A binder for this site on a death-on-curing family toxin, from a type II toxin-antitoxin system of an unclassified Candidatus Dependentiae organism, had to meet two chemical demands. The target's helices presented a nonpolar patch of leucine, isoleucine and alanine, which called for close packing. Beside it lay charged side chains, which are costly to remove from water without a polar partner.

Target sequence: MTKSIKFLQAKEILEIHKNIIETYGGALGIRSNHLFLSAIAQPEFKIQNKYVHKNIYLMTAAYLFHLIKNHPFVDGNKRTSVASALLFLTINKTKINITEKQLTELSLKTATTKITKEKIAAILKK

Starting nanobody (VHH, 126 residues): QVQLQESGGGLVQAGGSLTLSCAVSGLTNSNYITGWFRQAPGKEREFVAAISWSSGSTYYTDSVKGRFTISRDNAKNTVFLQMNSLKPEDTAVYYCAASEYGLPALVFKAKFYEYWGQGTQVTVSS

Backbone model:
């Protein structure tokens, strides 16, 4: 069974960021375009034609982790990462058992601790 | 199985009022968001309004603010869209939609919504 994974486009994530700033306040803008492009490339990254992130939960964790750690926006990095992760799951028809509130708490933990993408994926999968 | 069923569409004169209803069945928790989208002939489906079941927060596109009110009846699992001061440009098929996630930054994004009704026609004559 072969099923194409739908990845987020840069313009979709920028649209999400704009709406987050409009909704929650803060300064609109990209602090580092390079760090933004690097972060969003990670979920679909391949070595020898194989995804480095081997399942949808690891790819979701990659969106969350790299957008937070790279901190590419002036403001709203955690909220943008959560929204991007949820949109990615939704367009790939994948449900998670934790709430949006719990996902927000996970994003704070990702920003403030050494949690791994593997641990994030395990939390998403349960 | 989640099902959404719209009702209340019809023909109305400009300046008039109409109430749309969306009956929601099959959702097993109260942490979802319900929204209304509309699609006029030859145009893309556009966001109108949404309500979060968990927080009660409401969201509106700018063109309907002050004219439309979204509300819910928890006992009936029904969402309402009260449309006042209707204009010919409000003519469209109105769709009810639902998502299991209550994320304000994504309420405007049709791809965020997993479940859709069949639509109900609203026609506003001049």
């Amino acid at each position: 069974m072969t099923k194409s994974i739908k990845f987020l486009q840069a313009k979709e994530i920028l649209e999400i960021h704009k709406n987050i700033i409009e909704t929650y306040g803060g300064a609109l803008g990209i602090r580092s375009n390079h760090l933004f492009l690097s972060a969003i490339a990670q979920p679909e990254f391949k070595i020898q034609n194989k995804y480095v992130h081997k399942n949808i939960y690891l790819m979701t964790a990659a969106y969350l982790f790299h957008l937070i750690k790279n901190h590419p926006f002036v403001d709203g990095n955690k909220r943008t990462s959560v929204a991007s992760a949820l949109l990615f799951l939704t367009i790939n028809k994948t449900k998670i058992n934790i709430t949006e509130k719990q996902l927000t708490e996970l994003s704070l933990k990702t920003a403030t601790t050494k949690i791994t993408k593997e641990k994030i994926a395990a939390i998403l999968k349960k | 199985q989640v099902q959404l069923q719209e009702s209340g569409g019809g023909l109305v004169q400009a300046g008039g009022s109409l109430t749309l209803s969306c009956a929601v069945s099959g959702l097993t928790n109260s942490n979802y968001i319900t929204g209304w989208f509309r699609q006029a002939p030859g145009k893309e489906r556009e966001f109108v309004a949404a309500i979060s079941w968990s927080s009660g927060s409401t969201y509106y596109t700018d063109s309907v603010k002050g004219r439309f009110t979204i509300s819910r009846d928890n006992a009936k699992n029904t969402v309402f869209l009260q449309m006042n001061s209707l204009k010919p440009e409000d003519t469209a098929v109105y769709y009810c939609a639902a998502s299991e996630y209550g994320l304000p930054a994504l309420v405007f994004k049709a791809k965020f919504y997993e479940y859709w009704g069949q639509g109900t026609q609203v026609t506003v004559s001049s």

All structures and outcomes were predicted by a model, so experiments might show different effects on binding. Numbering is sequential along each chain and follows no antibody scheme, and every mutation belongs to the binder.

The starting design, which served as the first lead, engaged the toxin through CDR3. Its Tyr101, Leu103, Ala105 and Leu106 covered target Leu86, Ala83, Ile20 and Ile16, while its Phe108 lay against target Glu15 and Asn19. Binder Glu100, Lys109 and Lys111 formed salt bridges with target Lys95, Glu15 and Glu12, respectively.

## Candidate 1

Pro104Thr + Lys109Arg + Lys111Asn + Tyr115Trp was disfavored by the calculation relative to the starting design. Arg109 paired with both Glu12 and Glu15 of the target, but Asn111 lost the lysine's salt bridge to target Glu12, and Trp115 lost the tyrosine's hydrogen bond to target Lys95. These polar losses may have outweighed the gain.

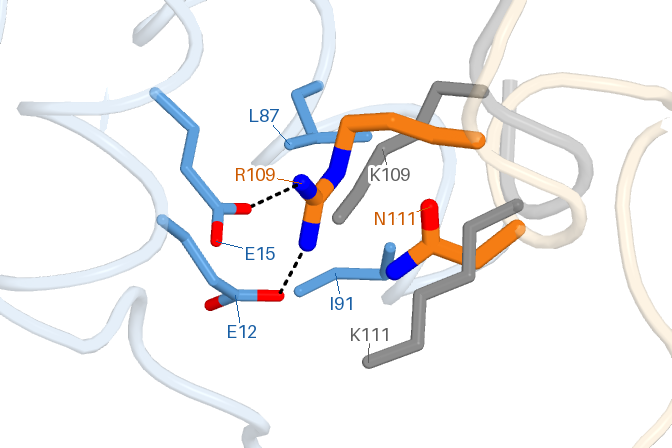
Lys109Arg and Lys111Asn near target Glu12, Glu15, Leu87 and Ile91, with old side chains gray, new ones orange and target residues blue. The close-ups each come from a single predicted structure, whose polar contacts are dashed; only those that persist from model to model count as bonds in the text.

## Candidate 2

The calculation strongly disfavored Ala105Arg + Leu106Val + Phe108Leu + Tyr115Asn. No reliable binding geometry emerged. Ala105 and Leu106 had covered target Ile20, Ile16 and Ala83, a nonpolar surface that plausibly suited neither a charged arginine nor a shorter valine.

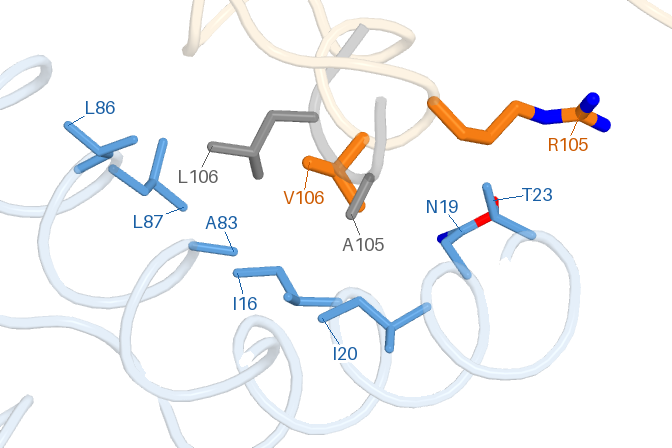
Leu106Val and Ala105Arg, laid onto the earlier pose, near target Ile16, Ile20 and Ala83.

## Candidate 3

Ala105Val + Phe108Leu was disfavored, and the complex could not be placed with confidence. Both mutations preserved nonpolar character, suggesting a problem of shape: valine added branching where alanine had met target Ile20, and leucine removed the flat ring beside target Glu15 and Asn19.

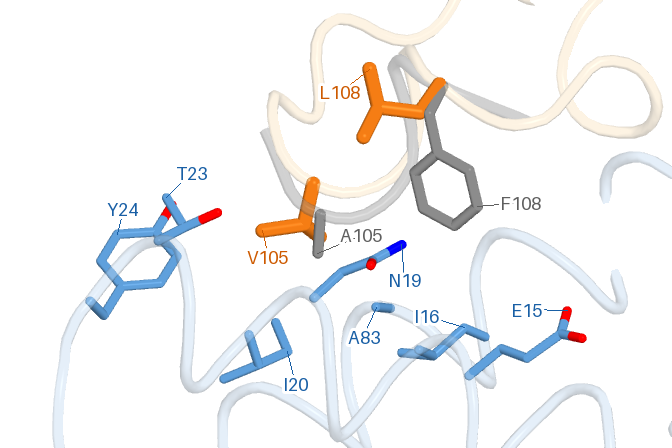
Ala105Val and Phe108Leu with target Glu15, Asn19 and Ile20.

## Candidate 4

Tyr101Arg + Leu103Ile + Leu106Thr + Tyr115Lys was disfavored by a wide margin. Its pose was uncertain, but it put charged or polar groups at positions that had covered target Leu86, Ile16 and Ala83, probably at the expense of hydrophobic packing.

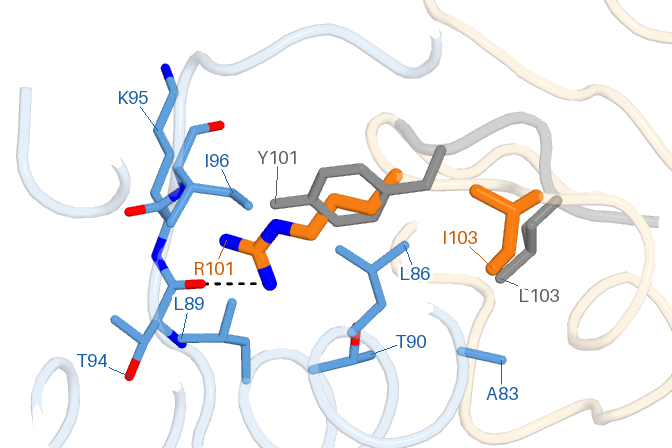
Tyr101Arg and Leu103Ile near target Ala83, Leu86 and Lys95.

## Candidate 5

Against the current lead, Tyr101Asp + Gly102Tyr was heavily disfavored. The model found no dependable pose. A carboxylate was probably a poor substitute for the ring on target Leu86, and tyrosine may have been too bulky where glycine had only grazed target Glu100.

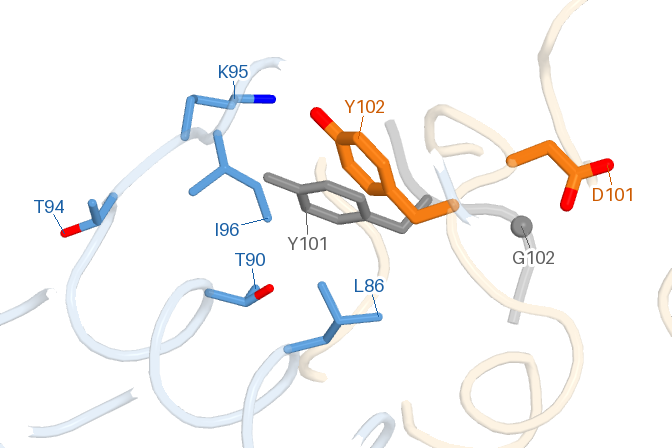
Tyr101Asp and Gly102Tyr with target Leu86, Thr90 and Ile96.

## Candidate 6

The single mutation Gly102Ile was strongly disfavored by the calculation, leaving the binding mode unresolved. Because glycine had scarcely reached target Glu100, lost contacts did not explain the result. A bulky, β-branched residue may instead have disturbed the conformation of CDR3.

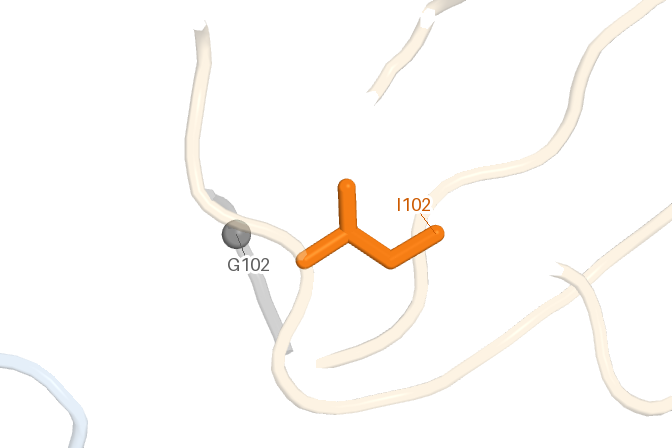
Gly102Ile, with no target residue close enough to be drawn.

## Candidate 7

Tyr101Trp + Gly102Ser + Pro104Arg + Glu114Asp came out about level with the current lead and was not retained. Trp101 kept the contact with target Leu86 and reached the toxin's Ile96, Thr99 and Glu100. Ser102 hydrogen-bonded to that glutamate and Arg104 rested on target Thr23, while Asp114 largely withdrew from target Thr90. The added contacts brought no net benefit, although an aromatic residue at 101 and a small one at 102 appeared tolerable.

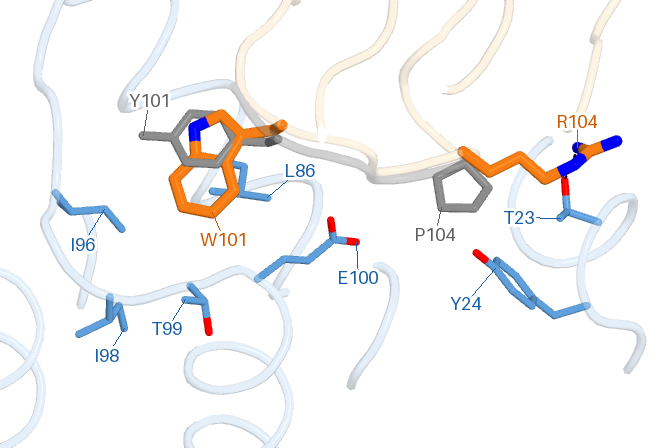
Tyr101Trp and Pro104Arg with target Thr23, Leu86, Ile96 and Glu100.

## Candidate 8

The calculation sharply disfavored Glu100Asp + Tyr101Thr + Ala105Arg + Phe112Tyr and gave it no trustworthy pose. Removing the ring from target Leu86 and introducing a large cation beside target Ile20 were plausible causes, though neither was tested alone.

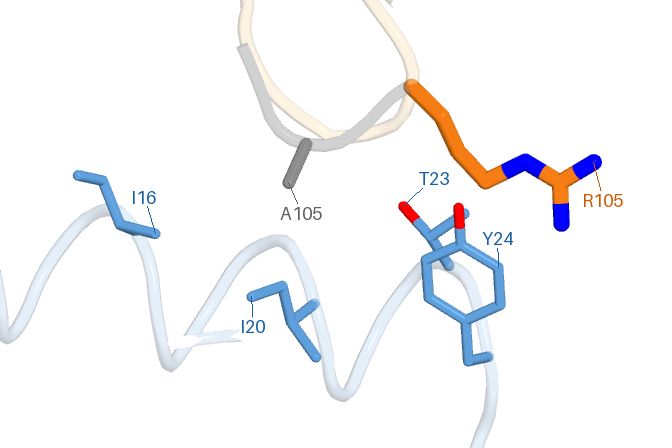
Ala105Arg, superimposed on the earlier pose, near target Ile16, Ile20, Thr23 and Tyr24.

## Candidate 9

Tyr101Asp + Leu103Ala + Leu106Val + Phe108Ile was strongly disfavored. Each mutation shrank a side chain that had packed against the toxin's helices. The new contacts could not be assigned, but much of the cover over target Ile16, Ala83 and Leu86 was presumably lost.

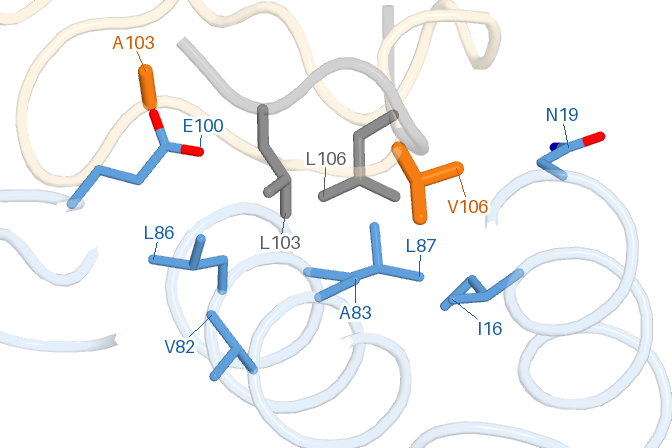
Leu106Val and Leu103Ala with target Ile16, Ala83 and Leu86.

## Candidate 10

On its own, Leu106Val was heavily disfavored by the calculation. Leucine had spanned target Ile16 and Ala83, on two different helices, and with valine the model no longer settled on a pose. Valine is one carbon shorter and branches nearer the backbone, so it probably could not fill that space. This mutation may therefore have sufficed to set back candidates 2 and 9.

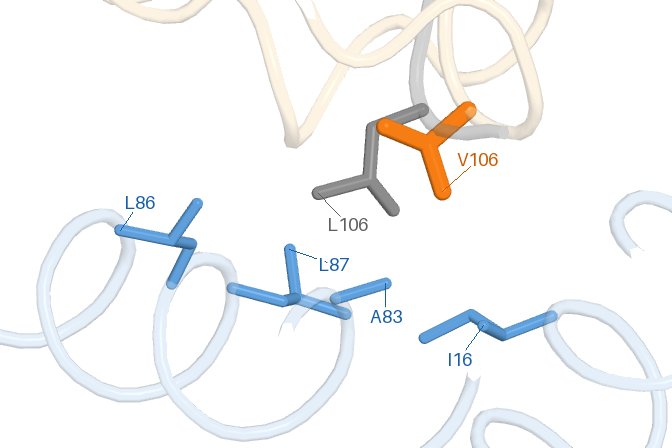
Leu106Val beside target Ile16, Ala83, Leu86 and Leu87.

## Candidate 11

Leu106Val + Phe108Asn + Lys111Leu + Glu114Asp was disfavored by a large margin, with no well-defined complex. Leucine could not replace the lysine's salt bridge to target Glu12, but the presence of Leu106Val, damaging by itself, obscured the effects of the other mutations.

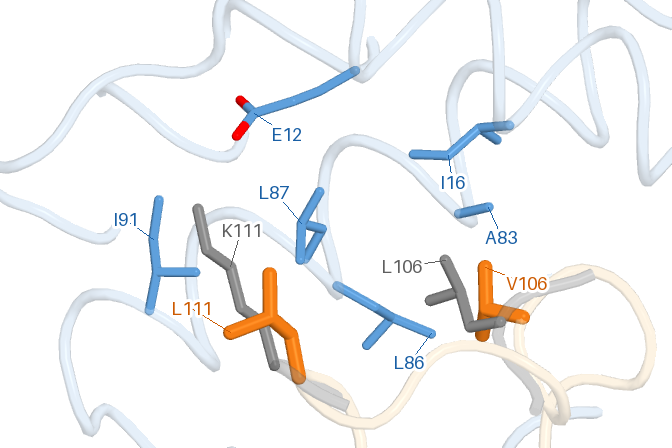
Lys111Leu and Leu106Val with target Glu12, Ile16, Ala83 and Ile91.

## Candidate 12

Leu103Tyr was favored by the calculation and became the current lead. Leucine had contacted target Ala83 and Glu100. Tyrosine lay across target Val82, Ala83 and Leu86 and hydrogen-bonded to the backbone of target Arg79. The gain belonged to this mutation alone, and probably reflected a ring that covered more nonpolar helix surface while carrying a hydroxyl suited to a polar margin.

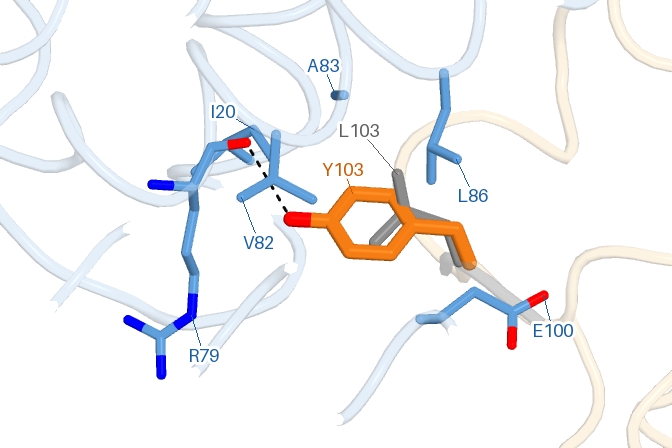
Leu103Tyr beside target Arg79, Val82, Ala83 and Leu86.

## Candidate 13

The calculation favored Lys109Asn + Lys111Arg over the Tyr103 lead, and both mutations were carried forward. Position 109 exchanged its salt bridge to target Glu15 for a hydrogen bond to target Glu12. Arg111 preserved the salt bridge to target Glu12 and the packing on target Ile91, and added a hydrogen bond to the backbone of target Phe7. A guanidinium group can serve several acceptors at once, which may have helped, although the two contributions were not separated.

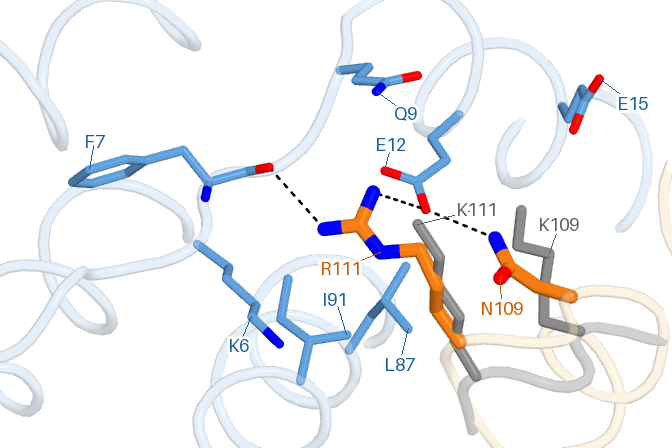
Lys111Arg and Lys109Asn with target Phe7, Glu12, Glu15 and Ile91.

## Candidate 14

Ser55Asp + Ser99Asn + Glu100Asp + Ala105Pro was favored, and the whole set entered the current lead. Pro105 kept alanine's contact with target Ile20 and added target Tyr24. Binder Asp100 gave up the salt bridge to target Lys95, Asn99 only brushed target Thr90, and Asp55 in CDR2 made no lasting contact.

The binder's unchanged Tyr101 also gained packing on target Ile96 and hydrogen bonds to the backbone of target Ile98 and Glu100. The loop may have settled into a better fit, perhaps stiffened by proline, but no single mutation could be credited.

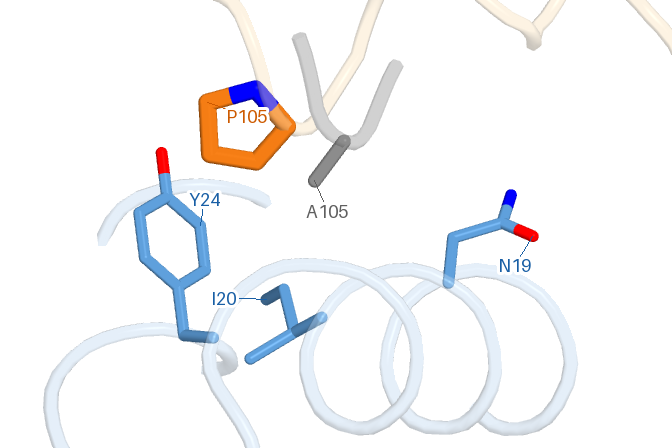
Ala105Pro beside target Asn19, Ile20 and Tyr24.

## Candidate 15

Asn99Lys + Tyr101Ala + Phe108Gly + Asn109Ser was strongly disfavored by the calculation and could not be positioned reliably. Loss of the aromatic rings was a likely cause. Alanine could hardly reproduce the reach of Tyr101 to target Leu86, Ile96 and the adjoining backbone, and glycine left no side chain to meet target Asn19.

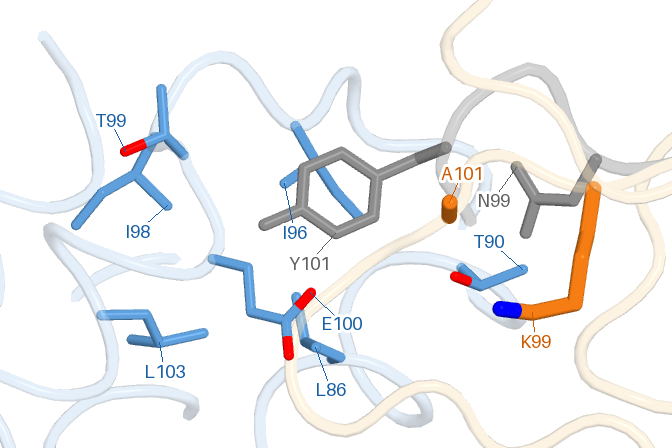
Tyr101Ala and Asn99Lys, laid onto the earlier pose, near target Leu86, Thr90 and Ile96.

## Candidate 16

Tyr32Ala + Ser52Arg + Pro104Ser + Glu114Ala was favored over the current lead and replaced it. Ser104 made a glancing contact with target Tyr24, where proline had made no steady one. Positions 32 in CDR1, 52 in CDR2 and 114 in CDR3 had no persistent target contact before or after. The contacts therefore did not account for the gain.

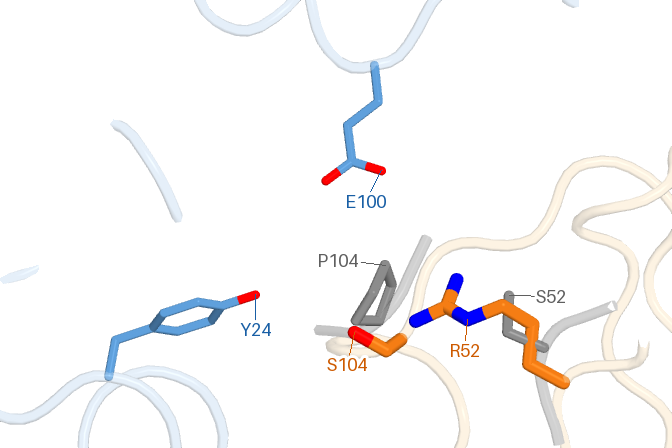
Pro104Ser and Ser52Arg with target Tyr24 and Glu100.

## Candidate 17

The calculation heavily disfavored Tyr103Arg + Leu106Trp + Phe108Arg + Phe112Val. The geometry of the complex remained uncertain. Arginines replaced rings that had covered target Val82, Ala83, Leu86 and Ile16, probably bringing charge onto nonpolar surface, and tryptophan may have overfilled leucine's place among target Ile16, Ala83 and Leu87.

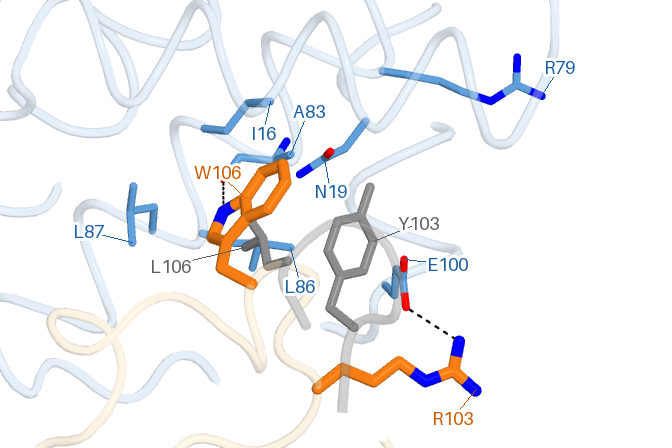
Tyr103Arg and Leu106Trp near target Ile16, Ala83, Leu86 and Leu87.

## Candidate 18

Leu106Asp + Phe108Asn + Asn109Lys + Phe112Tyr was strongly disfavored, and the nanobody shifted on the toxin. Positions 106, 108 and 109 disengaged, and Tyr101 lost its hold on target Ile96 and the backbone of target Ile98 and Glu100. Tyr112 now hydrogen-bonded to target Glu12 and packed against target Leu87 and Ile91. Binder Pro105 met target Glu12 and Glu15, and binder Asn29 hydrogen-bonded to target Glu100. These contacts did not compensate, probably because aspartate at 106 could not occupy the nonpolar center.

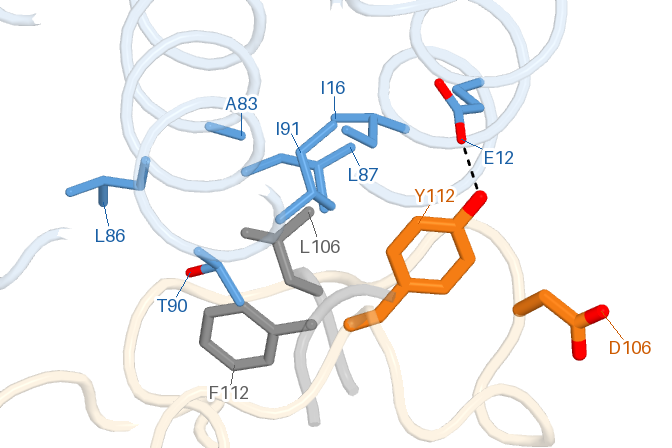
Phe112Tyr and Leu106Asp with target Glu12, Ile16, Leu87 and Ile91.

## The resulting design

Candidate 16 was the best design overall, and the calculation favored it far above the start. It combined the mutations of candidates 12, 13, 14 and 16, and its interface was predicted with confidence.

Final sequence: QVQLQESGGGLVQAGGSLTLSCAVSGLTNSNAITGWFRQAPGKEREFVAAIRWSDGSTYYTDSVKGRFTISRDNAKNTVFLQMNSLKPEDTAVYYCAANDYGYSPLVFNARFYAYWGQGTQVTVSS

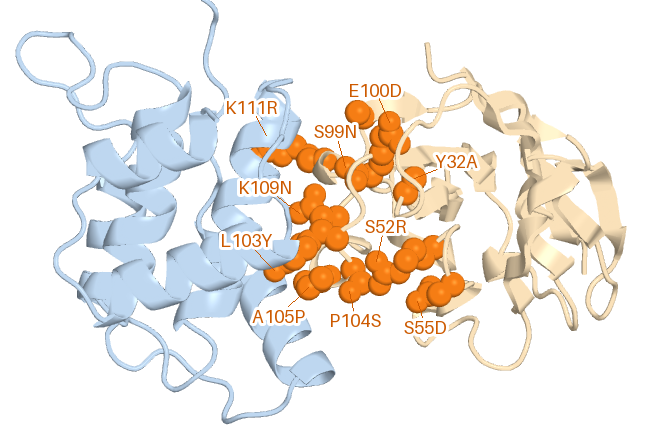
The whole final complex, with the target pale blue, the binder pale orange and side chains that differ from the start as orange spheres.

The predictions favored a CDR3 with a closely fitted nonpolar center. Leucine at 106 sat among target Ile16, Ala83 and Leu87, and tyrosine at 103 covered target Val82, Ala83 and Leu86. The latter's hydrogen bond to target Arg79 was absent from the final model, suggesting that packing was its more durable role. Aromatic residues flanked this center, with Tyr101 joining target Leu86 and Ile96 to the neighboring backbone, and Phe108 lying on target Glu15, Ile16 and Asn19. A compact Pro105 met target Tyr24 and made a backbone hydrogen bond to target Asn19. At the acidic edge, the favored pairing was Asn109 with Arg111, both offering hydrogen-bond donors to target Glu12.

The clearest changes to avoid, each tested alone, were shortening Leu106 to valine and replacing Gly102 with bulky isoleucine. Combined mutations also argued, less directly, against charge at 101, 103, 105 or 106 and against losing the rings at 101 and 108. The starting salt bridges to target Glu15 and Lys95 appeared dispensable. Above all, the predictions favored keeping leucine and the aromatic rings on the toxin's helices, with polar partners placed around them.